# Tuning a nanobody against an archaeal proteasome assembly chaperone

The target is an archaeal protein of the proteasome assembly chaperone family, possibly just one domain of it. The site combines helical surfaces with a short strand and neighbouring loops.

Target sequence: MLEASIERGDVRHKASMLLMDNAVLVLFYEEPMRIGTLAFSTPGLRGGATTSSVLLGGKYLIAARALAERAAALFNRMSLVSLNTRLSEGEALRLYSQLLDKVRGEGKSVDLSREKLEVKDESGHDGQDRGRQG

Starting nanobody: QVQLQESGGGLVQPGGSLRLSCAASGSISRFDRMGWYRQAPGKQREQVATILNGDITYYADSVKGRFTISRDNAKNTVYLQMNSLKPEDTAVYYCNALKYRRVKGSYDSWGQGTQVTVSS

In silico complex, binder last:
């Protein structure tokens, strides 16, 4: 699960993202991790209409749907977005849009590293890698 | 129902610029989301740029850094500034304005479209 954070005031806002073959799950929260308003989207348009809906929750309806639509578009997959925060809806949408872009950037970096590792034969480097050897 | 009218399309050489306008017949502040979509011949309509309340903007990867969406609530107009145009940007560009229904669905309006052609 990929993670990113943005500090605002004394609060750490986090995104935890799971990228699956056919879907993306993004949890937006202020620690600890909790499920909040849950929204779903597919990528693109269906007959010219939005493809998002809220599955759970009564707050943050616009922010959760907009974030789900953005995630679906960015990853060209079905999206499921959980939004748990004390921010106003407008502030949550603004901050968590930035956080979504940030966690997506982490996913691109990890994918590039995995591609390089899979191309190289690392059989001769037991206990030696980039700084963080397990 | 708010009506949307696009303008500013045309023929431009690669590397050129155009500015599209979307004039609304009523207040655009009532909408949750406005944006630009495009459809090339034989392709599905795709999102290009979106502007939400609070002037939060999203862009398709293919246009990020080259296109800028903005709005002027006093003029009830949304703009798309298109720079560094490429032949791949050739399409009919549609303006969309949307208000989310609470849980599911939306009320939205579409313009009729304006043609952008990028050709040498």
């Amino acid at each position: 699960m990929l993670e990113a954070s943005i500090e605002r005031g004394d609060v750490r806002h986090k995104a935890s993202m799971l990228l699956m073959d056919n879907a993306v799950l993004v949890l937006f929260y202020e620690e600890p991790m909790r499920i909040g308003t849950l929204a779903f989207s597919t990528p693109g348009l269906r007959g010219g209409a939005t493809t998002s809906s809220v599955l759970l929750g009564g707050k943050y309806l616009i922010a959760a749907r907009a974030l789900a639509e953005r995630a679906a578009a960015l990853f060209n997959r079905m999206s499921l977005v959980s939004l748990n925060t004390r921010l106003s809806e407008g502030e949550a949408l603004r901050l968590y849009s930035q956080l979504l872009d940030k966690v997506r950037g982490e996913g691109k970096s990890v994918d590039l590293s995995r591609e390089k590792l899979e191309v190289k034969d690392e059989s001769g480097h037991d206990g030696q890698d980039r700084g963080r050897q397990g | 129902q708010v009506q949307l009218q696009e303008s500013g399309g045309g023929l431009v050489q690669p590397g050129g610029s155009l500015r599209l306008s979307c004039a609304a017949s009523g207040s655009i502040s009532r909408f949750d989301r406005m944006g630009w979509y495009r459809q090339a011949p034989g392709k599905q309509r795709e999102q290009v740029a979106t502007i939400l309340n609070g002037d939060i903007t999203y862009y398709a990867d293919s246009v990020k850094g080259r296109f800028t969406i903005s709005r002027d609530n006093a003029k009830n107009t949304v703009y798309l500034q298109m720079n560094s145009l490429k032949p791949e940007d050739t399409a009919v560009y549609y303006c969309n304005a949307l208000k989310y229904r609470r849980v599911k669905g939306s009320y939205d309006s579409w313009g009729q479209g304006t043609q952008v052609t990028v050709s040498s």

Numbering runs sequentially along each chain, without an antibody numbering scheme. Every structure and outcome here comes from computational prediction of the interface, with nothing measured. Each mutant is compared with the template, the best design so far, and all changes are in the nanobody.

## Y100F

Q: Y100 in CDR3 lies against target I62, R65 and E69 and hydrogen-bonds to E69. Does predicted binding survive Y100F intact?

A: No, it weakens sharply, and no reliable pose emerges. Phenylalanine lacks only the hydroxyl, so the bond to E69 is probably crucial.

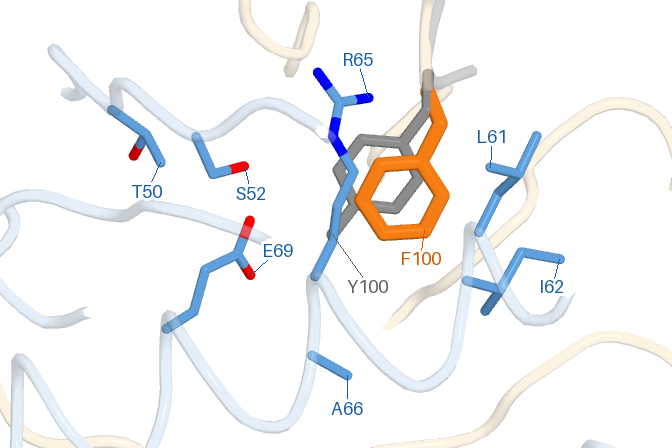
Y100F near target I62, R65 and E69, with the old side chain gray, the new one orange and target residues blue. Each close-up shows one of several predicted models, with close polar atoms joined by dashes; the description keeps to bonds found in a majority of the models.

## Y58Q+Y100D+R102L

Q: Y58 in CDR2 contacts target R70 and S97, Y100 bonds to target E69, and R102 in CDR3 touches target L61. Is this mutant likely to gain or lose affinity?

A: It is likely to lose a great deal, and its placement is uncertain. Aspartate could repel E69, though any of the changes may contribute.

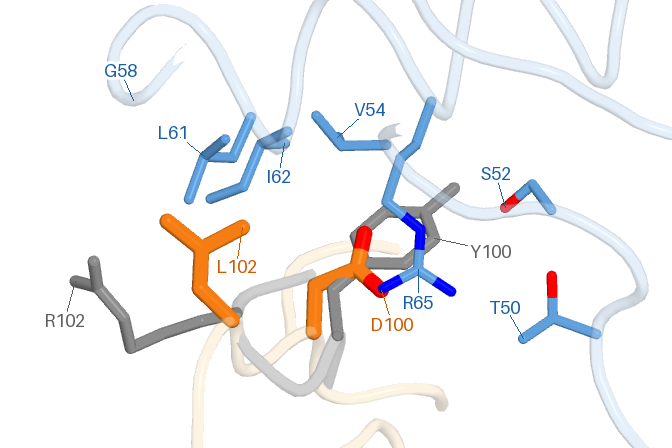
R102L and Y100D overlaid on the template's pose, near target L61, I62 and R65.

## R102S+S106A

Q: In CDR3, R102 rests on target L61 and S106 grazes target T50. How does predicted affinity respond?

A: It rises, and this becomes the template. The backbone of S102 bonds to target R65, replacing a bond from nanobody R101, while A106 still grazes T50. Nanobody V103 picks up L61, although Y58 loses target S97. Removing a positive charge near R65 may help, but neither change is tested alone.

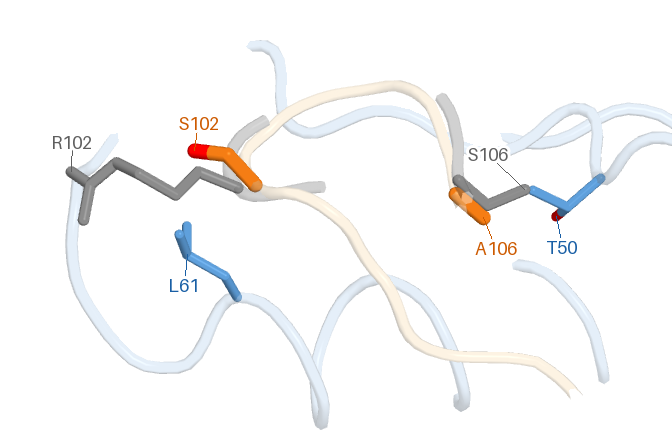
R102S and S106A with target T50 and L61.

## I56Q

Q: I56 in CDR2 nestles against target L93 and R94. Is I56Q predicted to improve on the template?

A: No, it is a large step backward, with no dependable pose. A polar amide probably suits leucine and the arginine's hydrocarbon stem poorly.

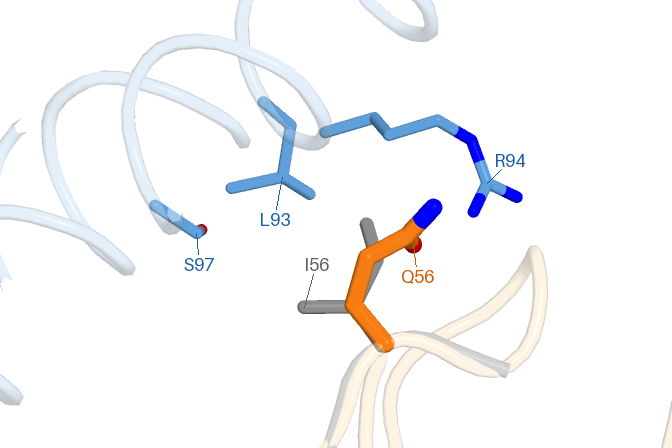
I56Q overlaid on the template's pose, beside target L93, R94 and S97.

## L98E

Q: L98 in CDR3 sits against target T50. Does predicted binding survive L98E intact?

A: No, it weakens greatly. The nanobody docks differently, with E98 forming salt bridges to target R104 and K108. The original pose probably accommodates a buried charge badly, and the new pairings do not compensate.

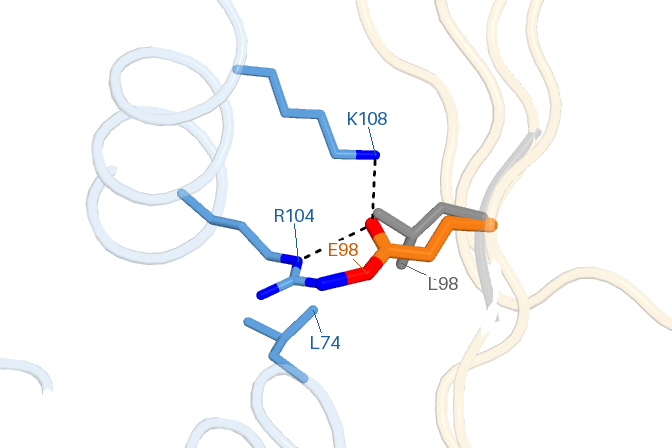
L98E with the old binder overlaid on the new pose, near target L74, R104 and K108.

## L52F+G54S+Y100Q

Q: In CDR2, L52 touches target L93 and the G54 backbone bonds to target R94, while Y100 contacts target I62, R65 and E69. Is a gain or loss of affinity likely?

A: A heavy loss is likely, and no convincing complex forms. Losing the tyrosine could be enough, given Y100F, so this says little about the other changes.

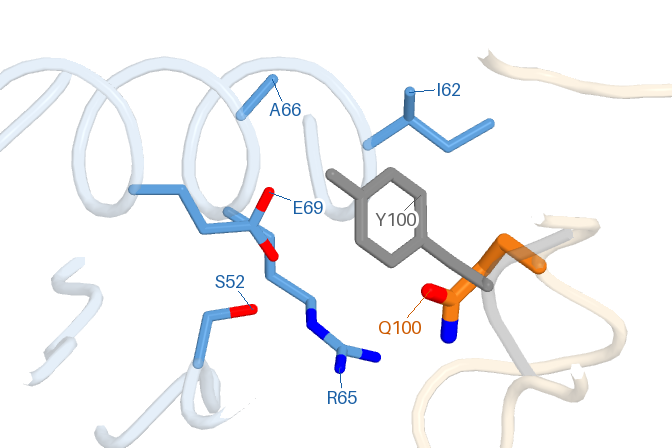
Y100Q overlaid on the template's pose, near target I62, R65 and E69.

## L52F+V103D+D108F

Q: L52 touches target L93. In CDR3, V103 pairs backbones with target V54 and leans on V54 and L61, while D108 brushes target G48 and A49. What happens to predicted affinity?

A: It rises, giving a new template. F52 spans target A66 and L93, and F108 covers target G47 through A49. D103 keeps the backbone bond but loses the packing. Elsewhere, nanobody R33 bonds to the A49 backbone, nanobody R45 meets target L45, and Y58 regains its bond to S97. The added aromatic surface plausibly helps, though individual contributions are unresolved.

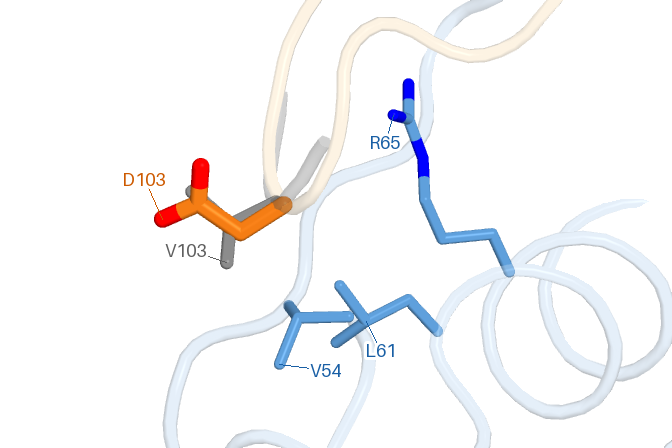
V103D beside target V54, L61 and R65.

## D32G

Q: D32 in CDR1 rests against target I62. Is D32G a predicted improvement?

A: No, it is a major setback. Glycine makes no lasting contact and the pose shifts. Nanobody R33 loses its bond to target A49, and framework Y37 and R45 leave target L45. The aspartate may help hold CDR1 in position.

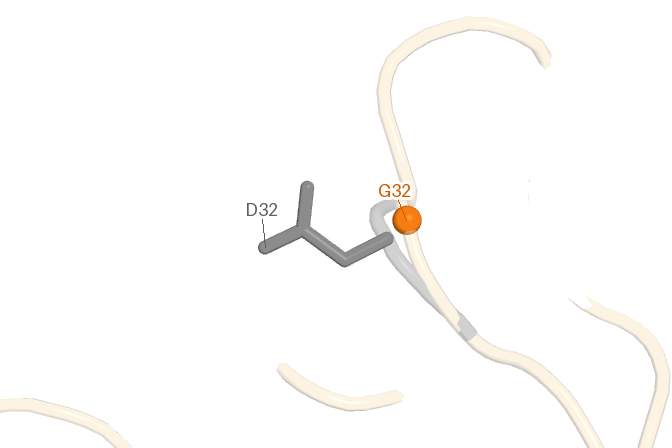
D32G with the old binder overlaid on the new pose, and no target residue close enough to draw.

## D103E

Q: D103 holds target V54 through a backbone hydrogen bond. Does predicted binding survive D103E intact?

A: Yes, and it improves, so E103 joins the template. The bond remains, and packing against target V54 and L61 returns. The extra methylene probably supplies nonpolar reach while letting the charge sit farther out.

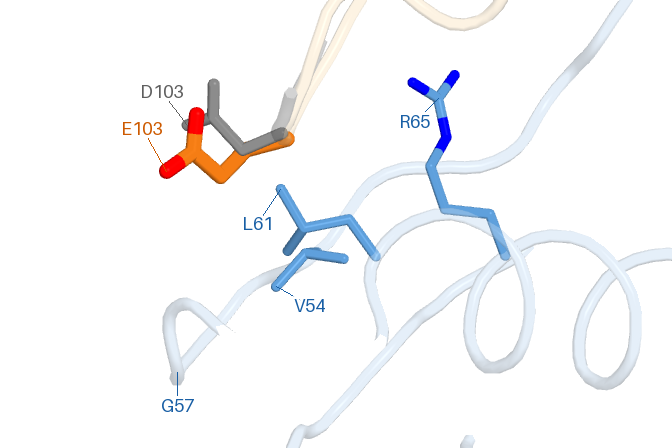
D103E with target V54, G57, L61 and R65.

## E103Y+F108Y

Q: E103 contacts target V54 and L61, and F108 now lies against target G48, A49, R130, G131 and Q133. Is affinity likely to rise or fall?

A: Likely neither; it probably holds, and the template stays. In a shifted pose, Y103 keeps glutamate's contacts and adds a hydrogen bond to the target G57 backbone. Y108 retains only G48 and A49, so gain and loss may cancel.

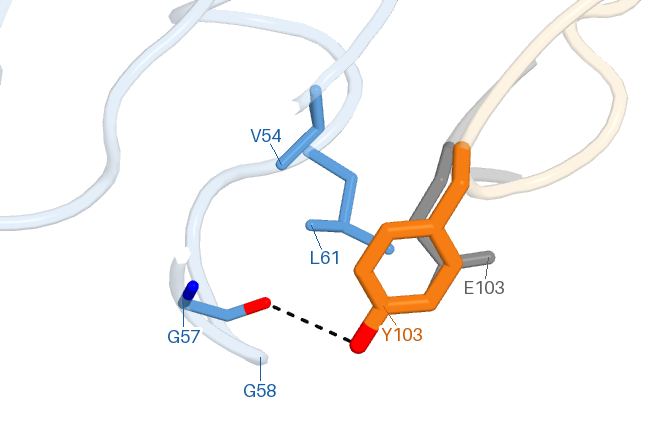
E103Y near target V54, G57, G58 and L61.

## I56L+S102V+Y107S

Q: I56 contacts target L93 and R94, the S102 backbone bonds to target R65, and Y107 in CDR3 has no steady partner. How does predicted affinity change?

A: It falls steeply, leaving no trustworthy pose. Position 56 may require isoleucine's particular shape, or the other changes may distort CDR3.

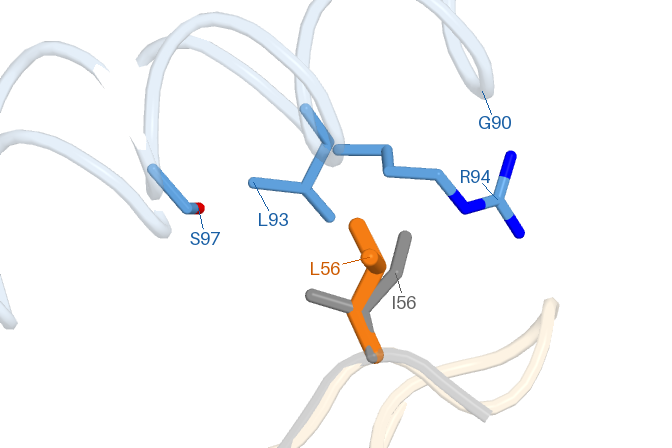
I56L overlaid on the template's pose, near target G90, L93, R94 and S97.

## S102T

Q: S102 bonds to target R65 through its backbone. Is S102T predicted to beat the template?

A: No, they are roughly equal, so serine stays. Threonine keeps the bond, and its added methyl appears to make little difference.

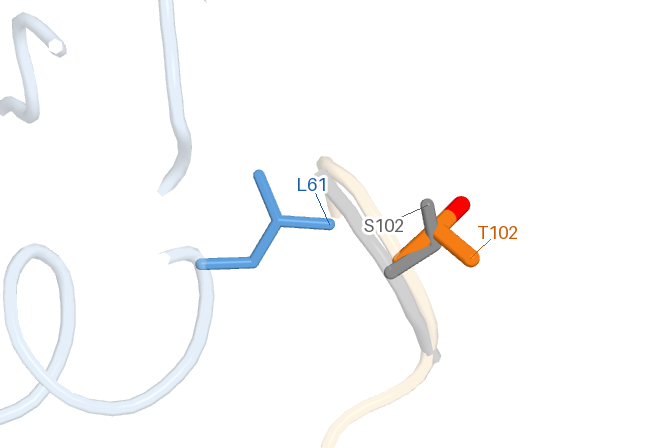
S102T beside target L61.

## D32E+Y59R+S109T

Q: D32 touches target I62, the Y59 backbone in CDR2 bonds to target R70, and S109 in CDR3 skims target Q133 and G134. Does predicted binding survive intact?

A: No, it weakens severely and the pose moves. E32 still touches I62, but R59 and T109 have no steady contacts, and framework W110 loses target A49. Repulsion between R59 and R70 is one possible cause.

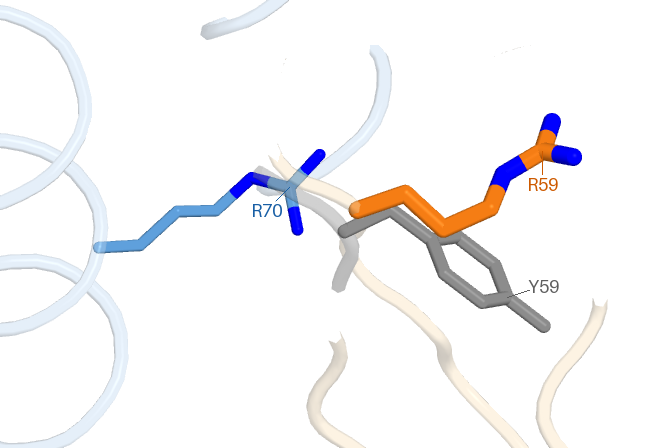
Y59R with target R70.

## R33S

Q: R33 in CDR1 forms a salt bridge with target E69 and a hydrogen bond to the target A49 backbone. Is R33S likely to gain or lose affinity?

A: It is likely to lose much of it. The nanobody adopts a different pose, where S33 merely grazes target I62. Serine presumably lacks the reach and charge to link E69 and A49.

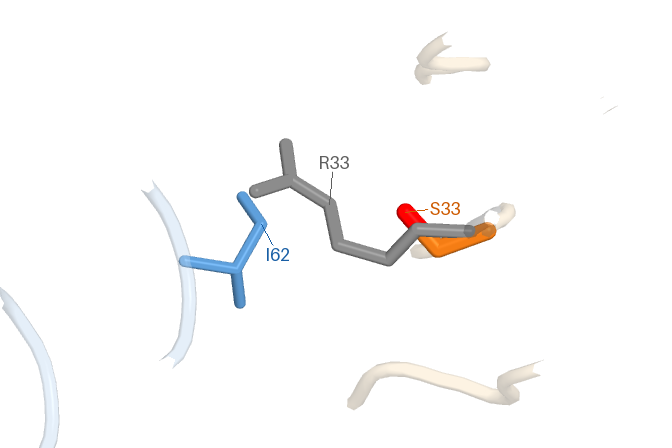
R33S with the old binder overlaid on the new pose, near target I62.

## F52H+I56V+K104Y

Q: F52 contacts target A66 and L93, I56 contacts target L93 and R94, and K104 in CDR3 lies on target S53. What happens to predicted affinity?

A: It falls sharply, and no credible pose is found. Polar histidine and shorter valine may both cover L93 less well, but K104Y could also contribute.

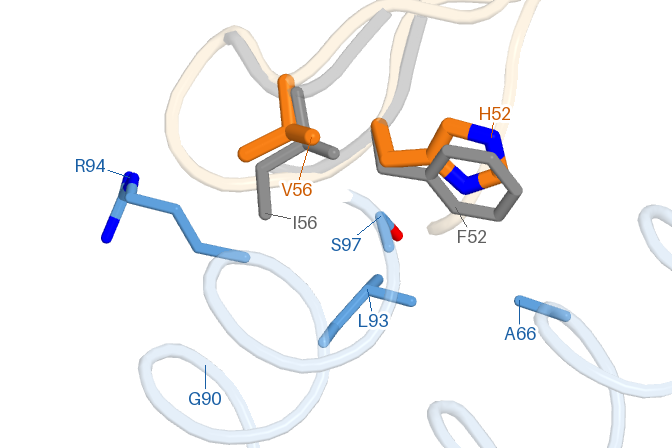
I56V and F52H overlaid on the template's pose, near target A66, L93 and R94.

## What this target wants

The best design carries L52F+R102S+V103E+S106A+D108F. It is predicted to bind far better than the starting nanobody, with a confidently modelled interface.

Final sequence: QVQLQESGGGLVQPGGSLRLSCAASGSISRFDRMGWYRQAPGKQREQVATIFNGDITYYADSVKGRFTISRDNAKNTVYLQMNSLKPEDTAVYYCNALKYRSEKGAYFSWGQGTQVTVSS

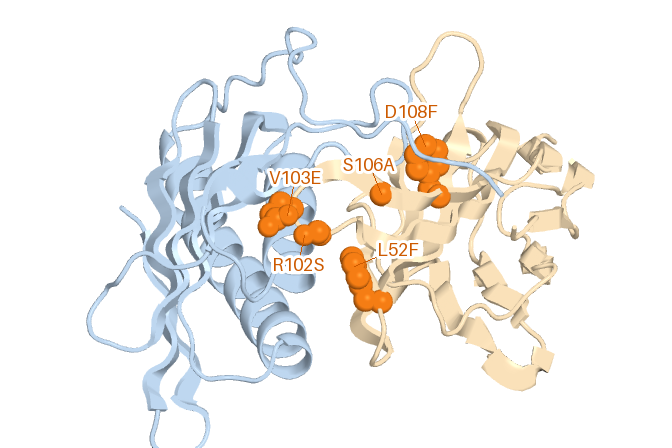
The final complex, with the target pale blue, the binder pale orange and side chains that differ from the start as orange spheres.

The predictions favor keeping nanobody R33 and Y100, which engage target E69 through a positive charge and a hydroxyl. They also favor hydrophobic I56 against target L93, L98 against target T50, and D32 beside target I62. A single change at any of these positions is costly.

In CDR3, the models favor a small serine or threonine at 102, whose backbone bonds to target R65. Position 103 does well with a side chain long enough to lie across target V54 and L61. Phenylalanine at 52 and 108 appears to suit target A66/L93 and the G48/A49 loop respectively, though these arrive together and share the evidence.

The predictions argue against removing the partners of E69, shrinking 32 to glycine, placing a polar side chain at 56 or putting an acid at 98, even when that creates salt bridges elsewhere.